Engineer: An isoleucine stands out on one of this site's helices, in a patch of valines and leucine flanked by charged residues. The target is a DUF429 domain-containing protein from the TACK group of archaea, and the binder is a 63-residue helical miniprotein.

Target: MKFLGLDLSASSRRPTGYCILKADLTCSVGLVWSDEEIVRVCIESKPTIVAIDSPLTSSRRHFRACDLEARRRGFKVLPLTFPAMRELTARGIKLRVELSSLGFKVIEVFPTGAFIALSLTPPKRSLPEAVEGLRSLGLKLPSNVSVHEADAAMSAYVAYKYSKGEVELLGDPSEGVIVIPKTVKSS

Starting binder: QQSSSLAEMIRIALKRLRALLSSPDPGSAEAREKIAVLATLIARFIRSLVAEARRRRRSRRQQ

Structure prediction before any mutation:
């Protein structure tokens, strides 16, 4: 089984990080720009689950139920009505529809929330600590991983946890669900 | 980004299209929407394949 994580940018003028994660936690990372390149990575790697760091549903409201649940947990989630968020959401929905039509399973993830749920440091706060955190989870990352690739690696890891049922679902399936890994409990 | 990669993308999209057309209700609104999406993807992949072939010809002629 393979898991693809995407740190989607609002437009093709900015890089999208990707991570292809295997079930043994070996992984490869990289940067792509266009939607065609993203689809090509999906076709070539044949992931069981594609995890996208983007809203994959729209709403007439500023926030979906999943966004409000994330905000109640203290995460800084921007309104869907912000211009940059509108652009990102439109791209994410288009990719979800295209990938789903090609037969891929697609989930919405939030890698910053995933890092925090696992008691790890997000890459935008400290890239060295984020990479160390990902390696402590067992990910076999290459050298010189960027912020985009680190976020993509966590996104792929969430897809891996999703396949094992080790996740929480924020929100309502009728208007959008964000997948977050469960906090590990000693019991 | 090789022509073989684009050809594989076309093959996968055509396989999915064939599966939808063979489904119990290919005329449903959901099926028609997916068919339209796949047709658009196939057209885009073909245009990219043609553009790539033209670039390769120009590169060979300029040597």
């Amino acid at each position: 089984m393979k898991f693809l994580g995407l740190d989607l940018s609002a437009s093709s003028r900015r890089p999208t990080g990707y991570c292809i994660l295997k079930a043994d936690l070996t992984c490869s990372v990289g940067l792509v720009w266009s939607d065609e390149e993203i689809v090509r990575v999906c076709i070539e790697s044949k992931p069981t689950i594609v995890a996208i760091d983007s809203p994959l549903t729209s709403s007439r409201r500023h926030f979906r139920a999943c966004d409000l649940e994330a905000r109640r947990r203290g995460f800084k989630v921007l309104p869907l009505t912000f211009p940059a968020m509108r652009e990102l959401t439109a791209r994410g929905i288009k990719l979800r529809v295209e990938l789903s039509s090609l037969g891929f399973k697609v989930i919405e993830v939030f890698p910053t929330g995933a890092f925090i749920a696992l008691s790890l440091t997000p890459p935008k706060r400290s890239l060295p600590e984020a990479v160390e955190g990902l390696r402590s989870l067992g990910l076999k990352l290459p050298s010189n991983v960027s912020v985009h690739e680190a976020d993509a690696a966590m996104s792929a890891y969430v897809a891996y946890k999703y396949s094992k049922g080790e996740v929480e679902l924020l929100g309502d399936p009728s208007e959008g669900v964000i997948v977050i890994p469960k906090t590990v409990k000693s019991s | 980004q090789q022509s073989s990669s684009l050809a594989e993308m076309i093959r996968i999209a055509l396989k999915r299209l064939r599966a939808l057309l063979s489904s119990p209700d290919p005329g449903s609104a959901e099926a028609r929407e997916k068919i339209a999406v796949l047709a658009t993807l196939i057209a885009r992949f073909i245009r990219s394949l043609v553009a790539e072939a033209r670039r390769r010809r120009r590169s060979r002629r300029q040597q």

Analyst: That is the target's Ile43. All structures and binding outcomes here are computed estimates, with nothing measured. Each variant is compared with the reference, the best design so far.

Engineer: Binder Leu38, on helix 2, rests against target Ser101. Might L38Q be expected to bind more poorly?

Analyst: Yes, far poorer binding is expected. No reliable complex emerges, perhaps because a polar amide is a poor replacement for leucine's greasy surface.

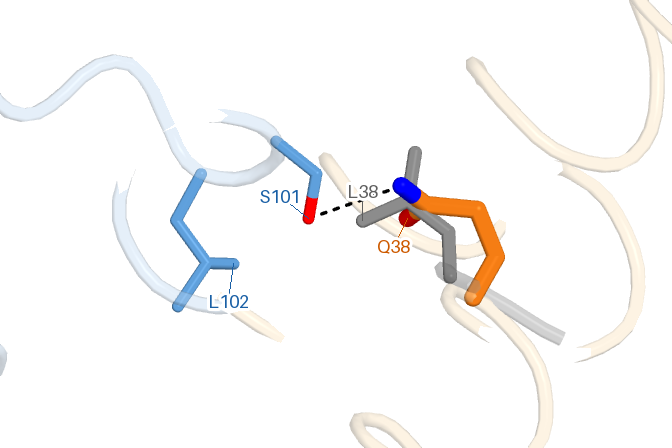
L38Q near target Ser101 and Leu102, with the old side chain gray, the new one orange and target residues blue. The close-ups each come from a single predicted structure, whose polar contacts are dashed; the discussion ignores those that don't recur across predictions.

Engineer: Binder Val37, next door, touches target Val97, Glu98 and Ser101. If V37H were made, would binding suffer?

Analyst: Yes, severely, by prediction. The binder's placement becomes uncertain. Histidine's ring is probably too large and polar for this spot.

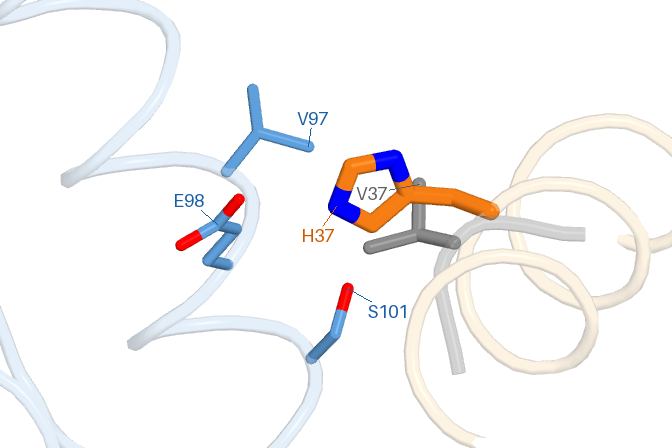
V37H beside target Val97, Glu98 and Ser101.

Engineer: Binder Arg44, on helix 2, forms a salt bridge with target Glu98 but sits near the like-charged Lys94. Is R44W worth synthesizing for tighter binding?

Analyst: No, it is predicted to bind far worse, with no convincing docked arrangement. The lost salt bridge or tryptophan's bulk could be responsible; this variant cannot separate them.

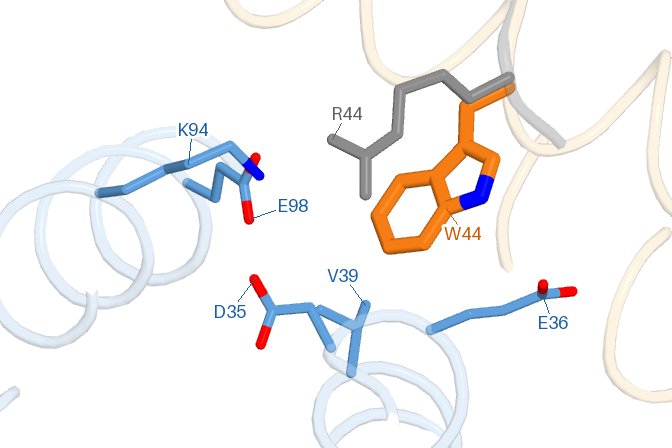
R44W with target Glu36, Lys94 and Glu98.

Engineer: Binder Ile12, on helix 1, leans on target Ile43. How does I12M affect the thermodynamic favourability of binding?

Analyst: It is predicted to be about unchanged, so the reference stays. Methionine keeps Ile43 and reaches target Phe104, while binder Arg16 gains a hydrogen bond to the target's Ser101 backbone. Extra contacts need not bring a net gain.

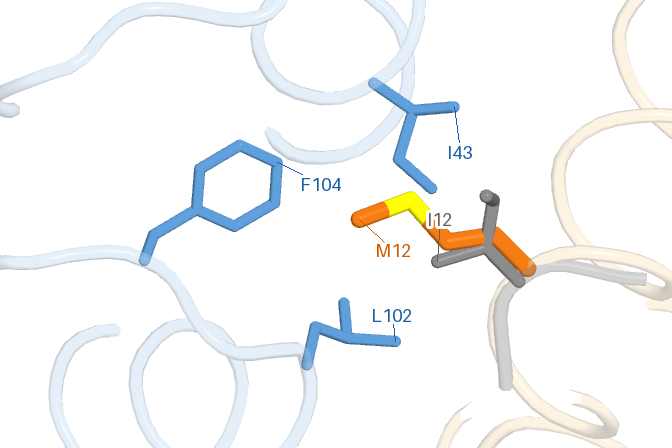
I12M among target Ile43, Leu102 and Phe104.

Engineer: Binder Gln1, at the loose N-terminus, has no lasting target contact. Does Q1Y bind less well than the reference?

Analyst: Yes, less well in the prediction. Tyrosine lies against target Arg40, a contact that doesn't explain the decline.

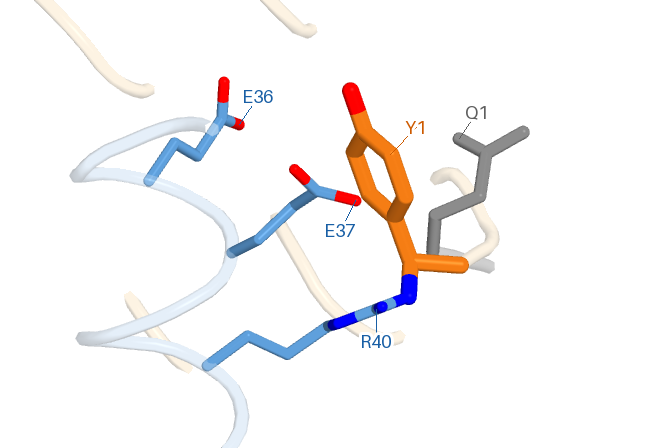
Q1Y near target Glu36, Glu37 and Arg40.

Engineer: Binder Met9, on helix 1, nestles against target Val39, Arg40 and Ile43. Might M9D be expected to bind more poorly?

Analyst: Yes, much poorer binding is expected, and no dependable complex forms. Despite the nearby arginine, a short, charged aspartate probably cannot replace methionine's cover over valine and isoleucine.

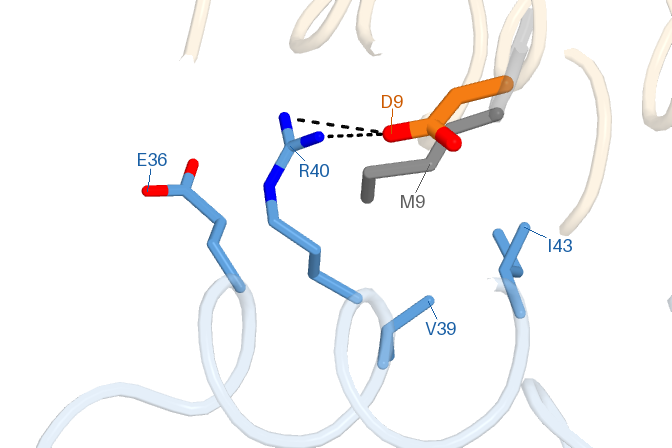
M9D facing target Val39, Arg40 and Ile43.

Engineer: Back to binder Leu38, against target Ser101. If L38F were made, would binding suffer?

Analyst: Yes, the predicted loss is large, leaving the binder without a settled position. With glutamine also faring badly, the position seems to need leucine's shape as well as its hydrophobicity.

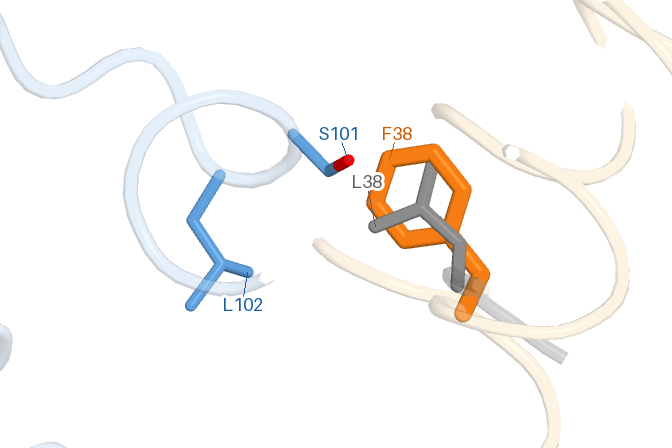
L38F near target Ser101 and Leu102.

Engineer: Binder Arg16, on helix 1, lies against target Leu102. Is R16F worth synthesizing for tighter binding?

Analyst: No, it probably binds far worse. The modelled docking becomes unreliable. A rigid ring may fit badly where arginine's flexible chain can touch leucine while keeping its charge in water.

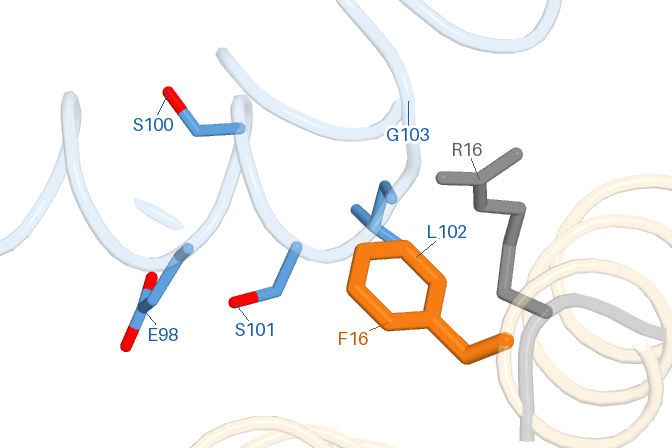
R16F laid onto the earlier design's pose, near target Ser101, Leu102 and Gly103.

Engineer: Binder Ile12 again, touching target Ile43. How does I12V affect the favourability of binding?

Analyst: It goes up in the prediction, and this variant becomes the reference. Valine still touches Ile43, so the contacts don't explain the gain. A smaller side chain may let the helices settle more comfortably, although the longer methionine is tolerated.

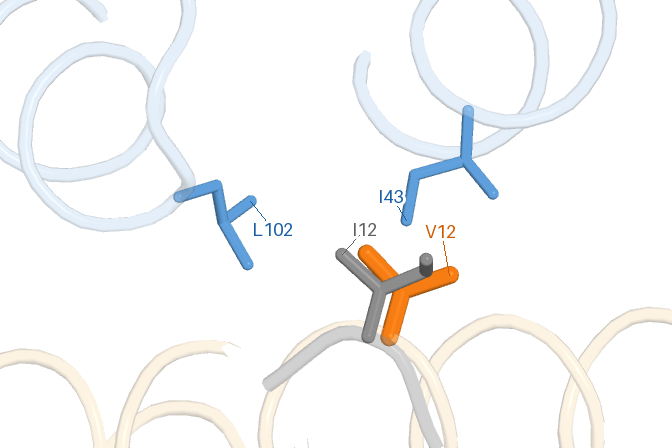
I12V beside target Ile43 and Leu102.

Engineer: Binder Val37 sits against target Val97, Glu98 and Ser101. Does V37Y bind less well than the new reference?

Analyst: Yes, it is predicted to bind far less well, with no trustworthy placement. Histidine and tyrosine together suggest too little room for a ring, though both also add polarity.

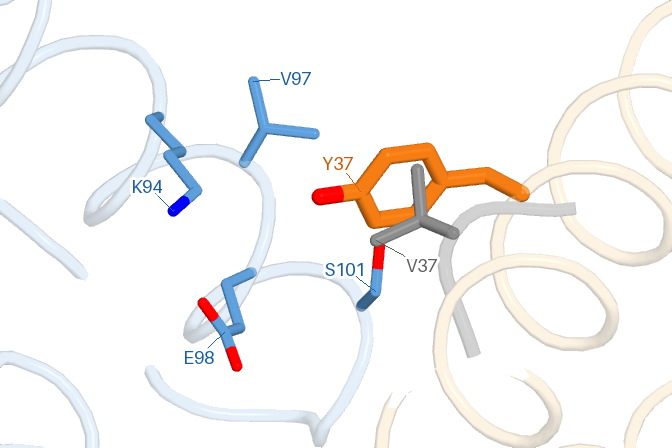
V37Y with target Lys94, Val97, Glu98 and Ser101.

Engineer: Binder Arg44 pairs with target Glu98, close to Lys94. Might R44S be expected to bind more poorly?

Analyst: No, it should bind better by prediction, and the reference now carries I12V and R44S. Serine only grazes target Glu36, so the salt bridge appears dispensable. Serine may relieve crowding and repulsion from Lys94. Tryptophan also removes the charge, which points to bulk as its problem.

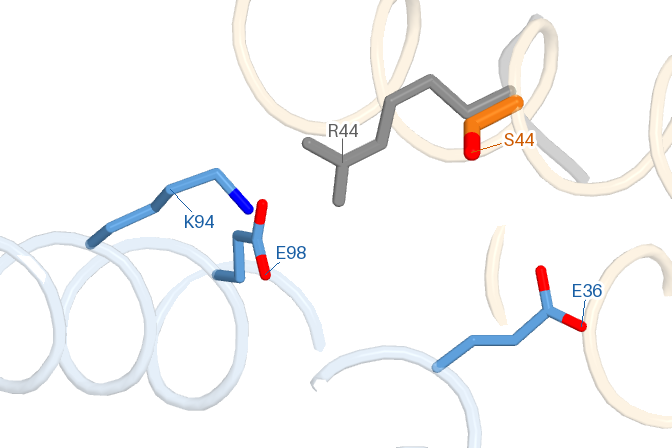
R44S near target Glu36, Lys94 and Glu98.

Engineer: In this reference, binder Arg16 hydrogen-bonds to the target's Ser101 backbone and touches Leu102 and Gly103. If R16Y were made, would binding suffer?

Analyst: Yes, heavily, according to the prediction, which finds no clear binding mode. Even with a hydroxyl, an aromatic ring seems unable to match arginine's flexible reach to the end of this target helix.

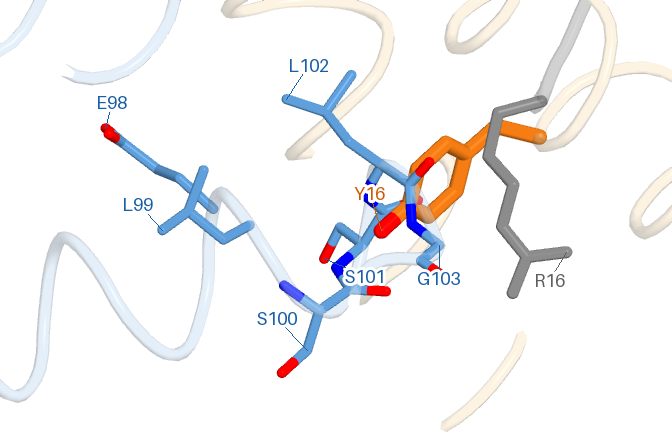
R16Y laid onto the earlier design's pose, near target Ser101, Leu102 and Gly103.

Engineer: Binder Ala19, on helix 1, makes no persistent target contact. Is A19E worth synthesizing for tighter binding?

Analyst: Probably not; predicted binding looks unchanged, and the reference stays. Glutamate also stays clear of the target, so its charge presumably matters little.

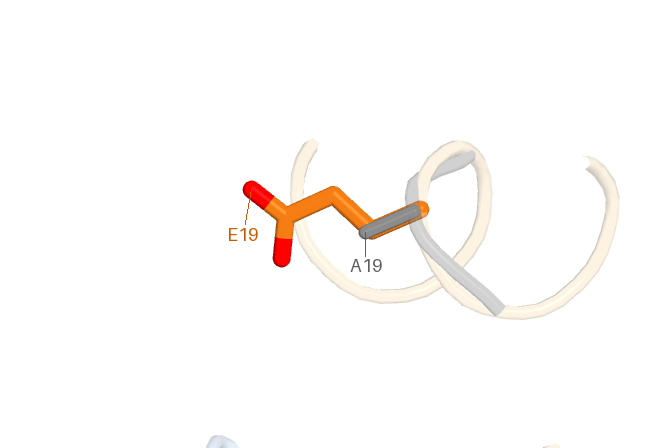
A19E, with no target residue close enough to draw.

Engineer: Binder Leu41, on helix 2, presses against target Glu98 and Leu102. How does L41I affect the favourability of binding?

Analyst: It is computed to go down. Isoleucine touches the same residues, so the contacts alone give no reason. Branching nearer the backbone may make the fit less snug.

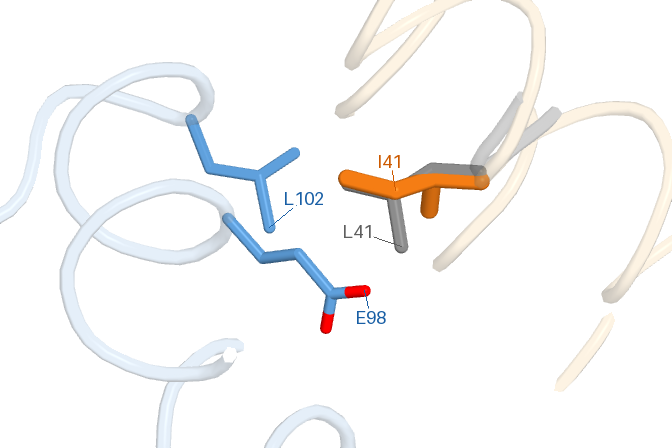
L41I against target Glu98 and Leu102.

Engineer: Take that same Leu41, against target Glu98 and Leu102. Does L41W bind less well than the reference?

Analyst: Yes, far less well in the prediction, and no credible complex remains. Tryptophan probably overfills a space that is sensitive even to rearranging leucine's atoms.

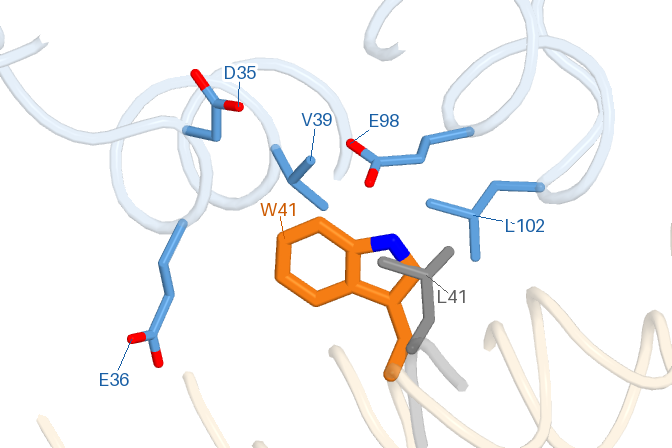
L41W among target Glu36, Val39, Glu98 and Leu102.

Engineer: Binder Leu14, on helix 1, has no sustained contact with the target. Might L14S be expected to bind more poorly?

Analyst: No, binding is expected to be similar, and the substitution is not kept. Serine doesn't engage the target either, which likely explains the indifference.

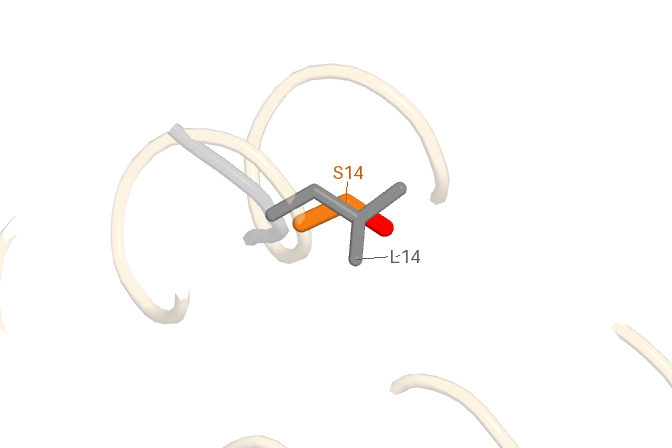
L14S, with no target residue close enough to draw.

Engineer: Which design is best overall?

Analyst: The one carrying I12V and R44S. It has a confidently modelled interface and is predicted to bind far better than the start.

Final binder: QQSSSLAEMIRVALKRLRALLSSPDPGSAEAREKIAVLATLIASFIRSLVAEARRRRRSRRQQ

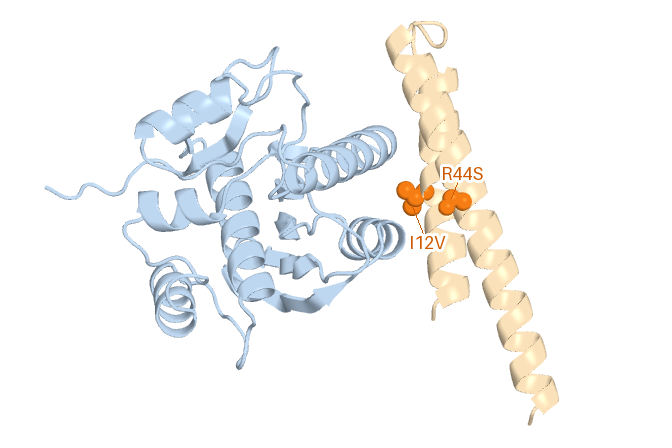
The whole final complex, with the target pale blue, the binder pale orange and the I12V and R44S side chains as orange spheres.

Engineer: So what does this target want from a binder?

Analyst: The predictions favor nonpolar side chains of modest size. On binder helix 1, Met9 covers target Val39, Arg40 and Ile43, and Val12 also meets Ile43. On helix 2, Val37, Leu38 and Leu41 cover the target surface formed by Val97, Glu98, Ser101 and Leu102.

Around that core, they favor the flexible binder Arg16, bonding to the target's Ser101 backbone, and a small, uncharged residue at binder position 44. Binder Ser5 and Ser48 hydrogen-bond to target Glu44 and Glu36 respectively, and binder Lys34 touches Ser101, though no variant tests these. Binder positions 14 and 19 tolerate the polar substitutions tried.

The predictions argue against aromatic rings at binder positions 1, 16, 37, 38, 41 and 44, aspartate at 9, glutamine at 38, and even isoleucine at 41. At this site, close fit appears to matter more than added contact.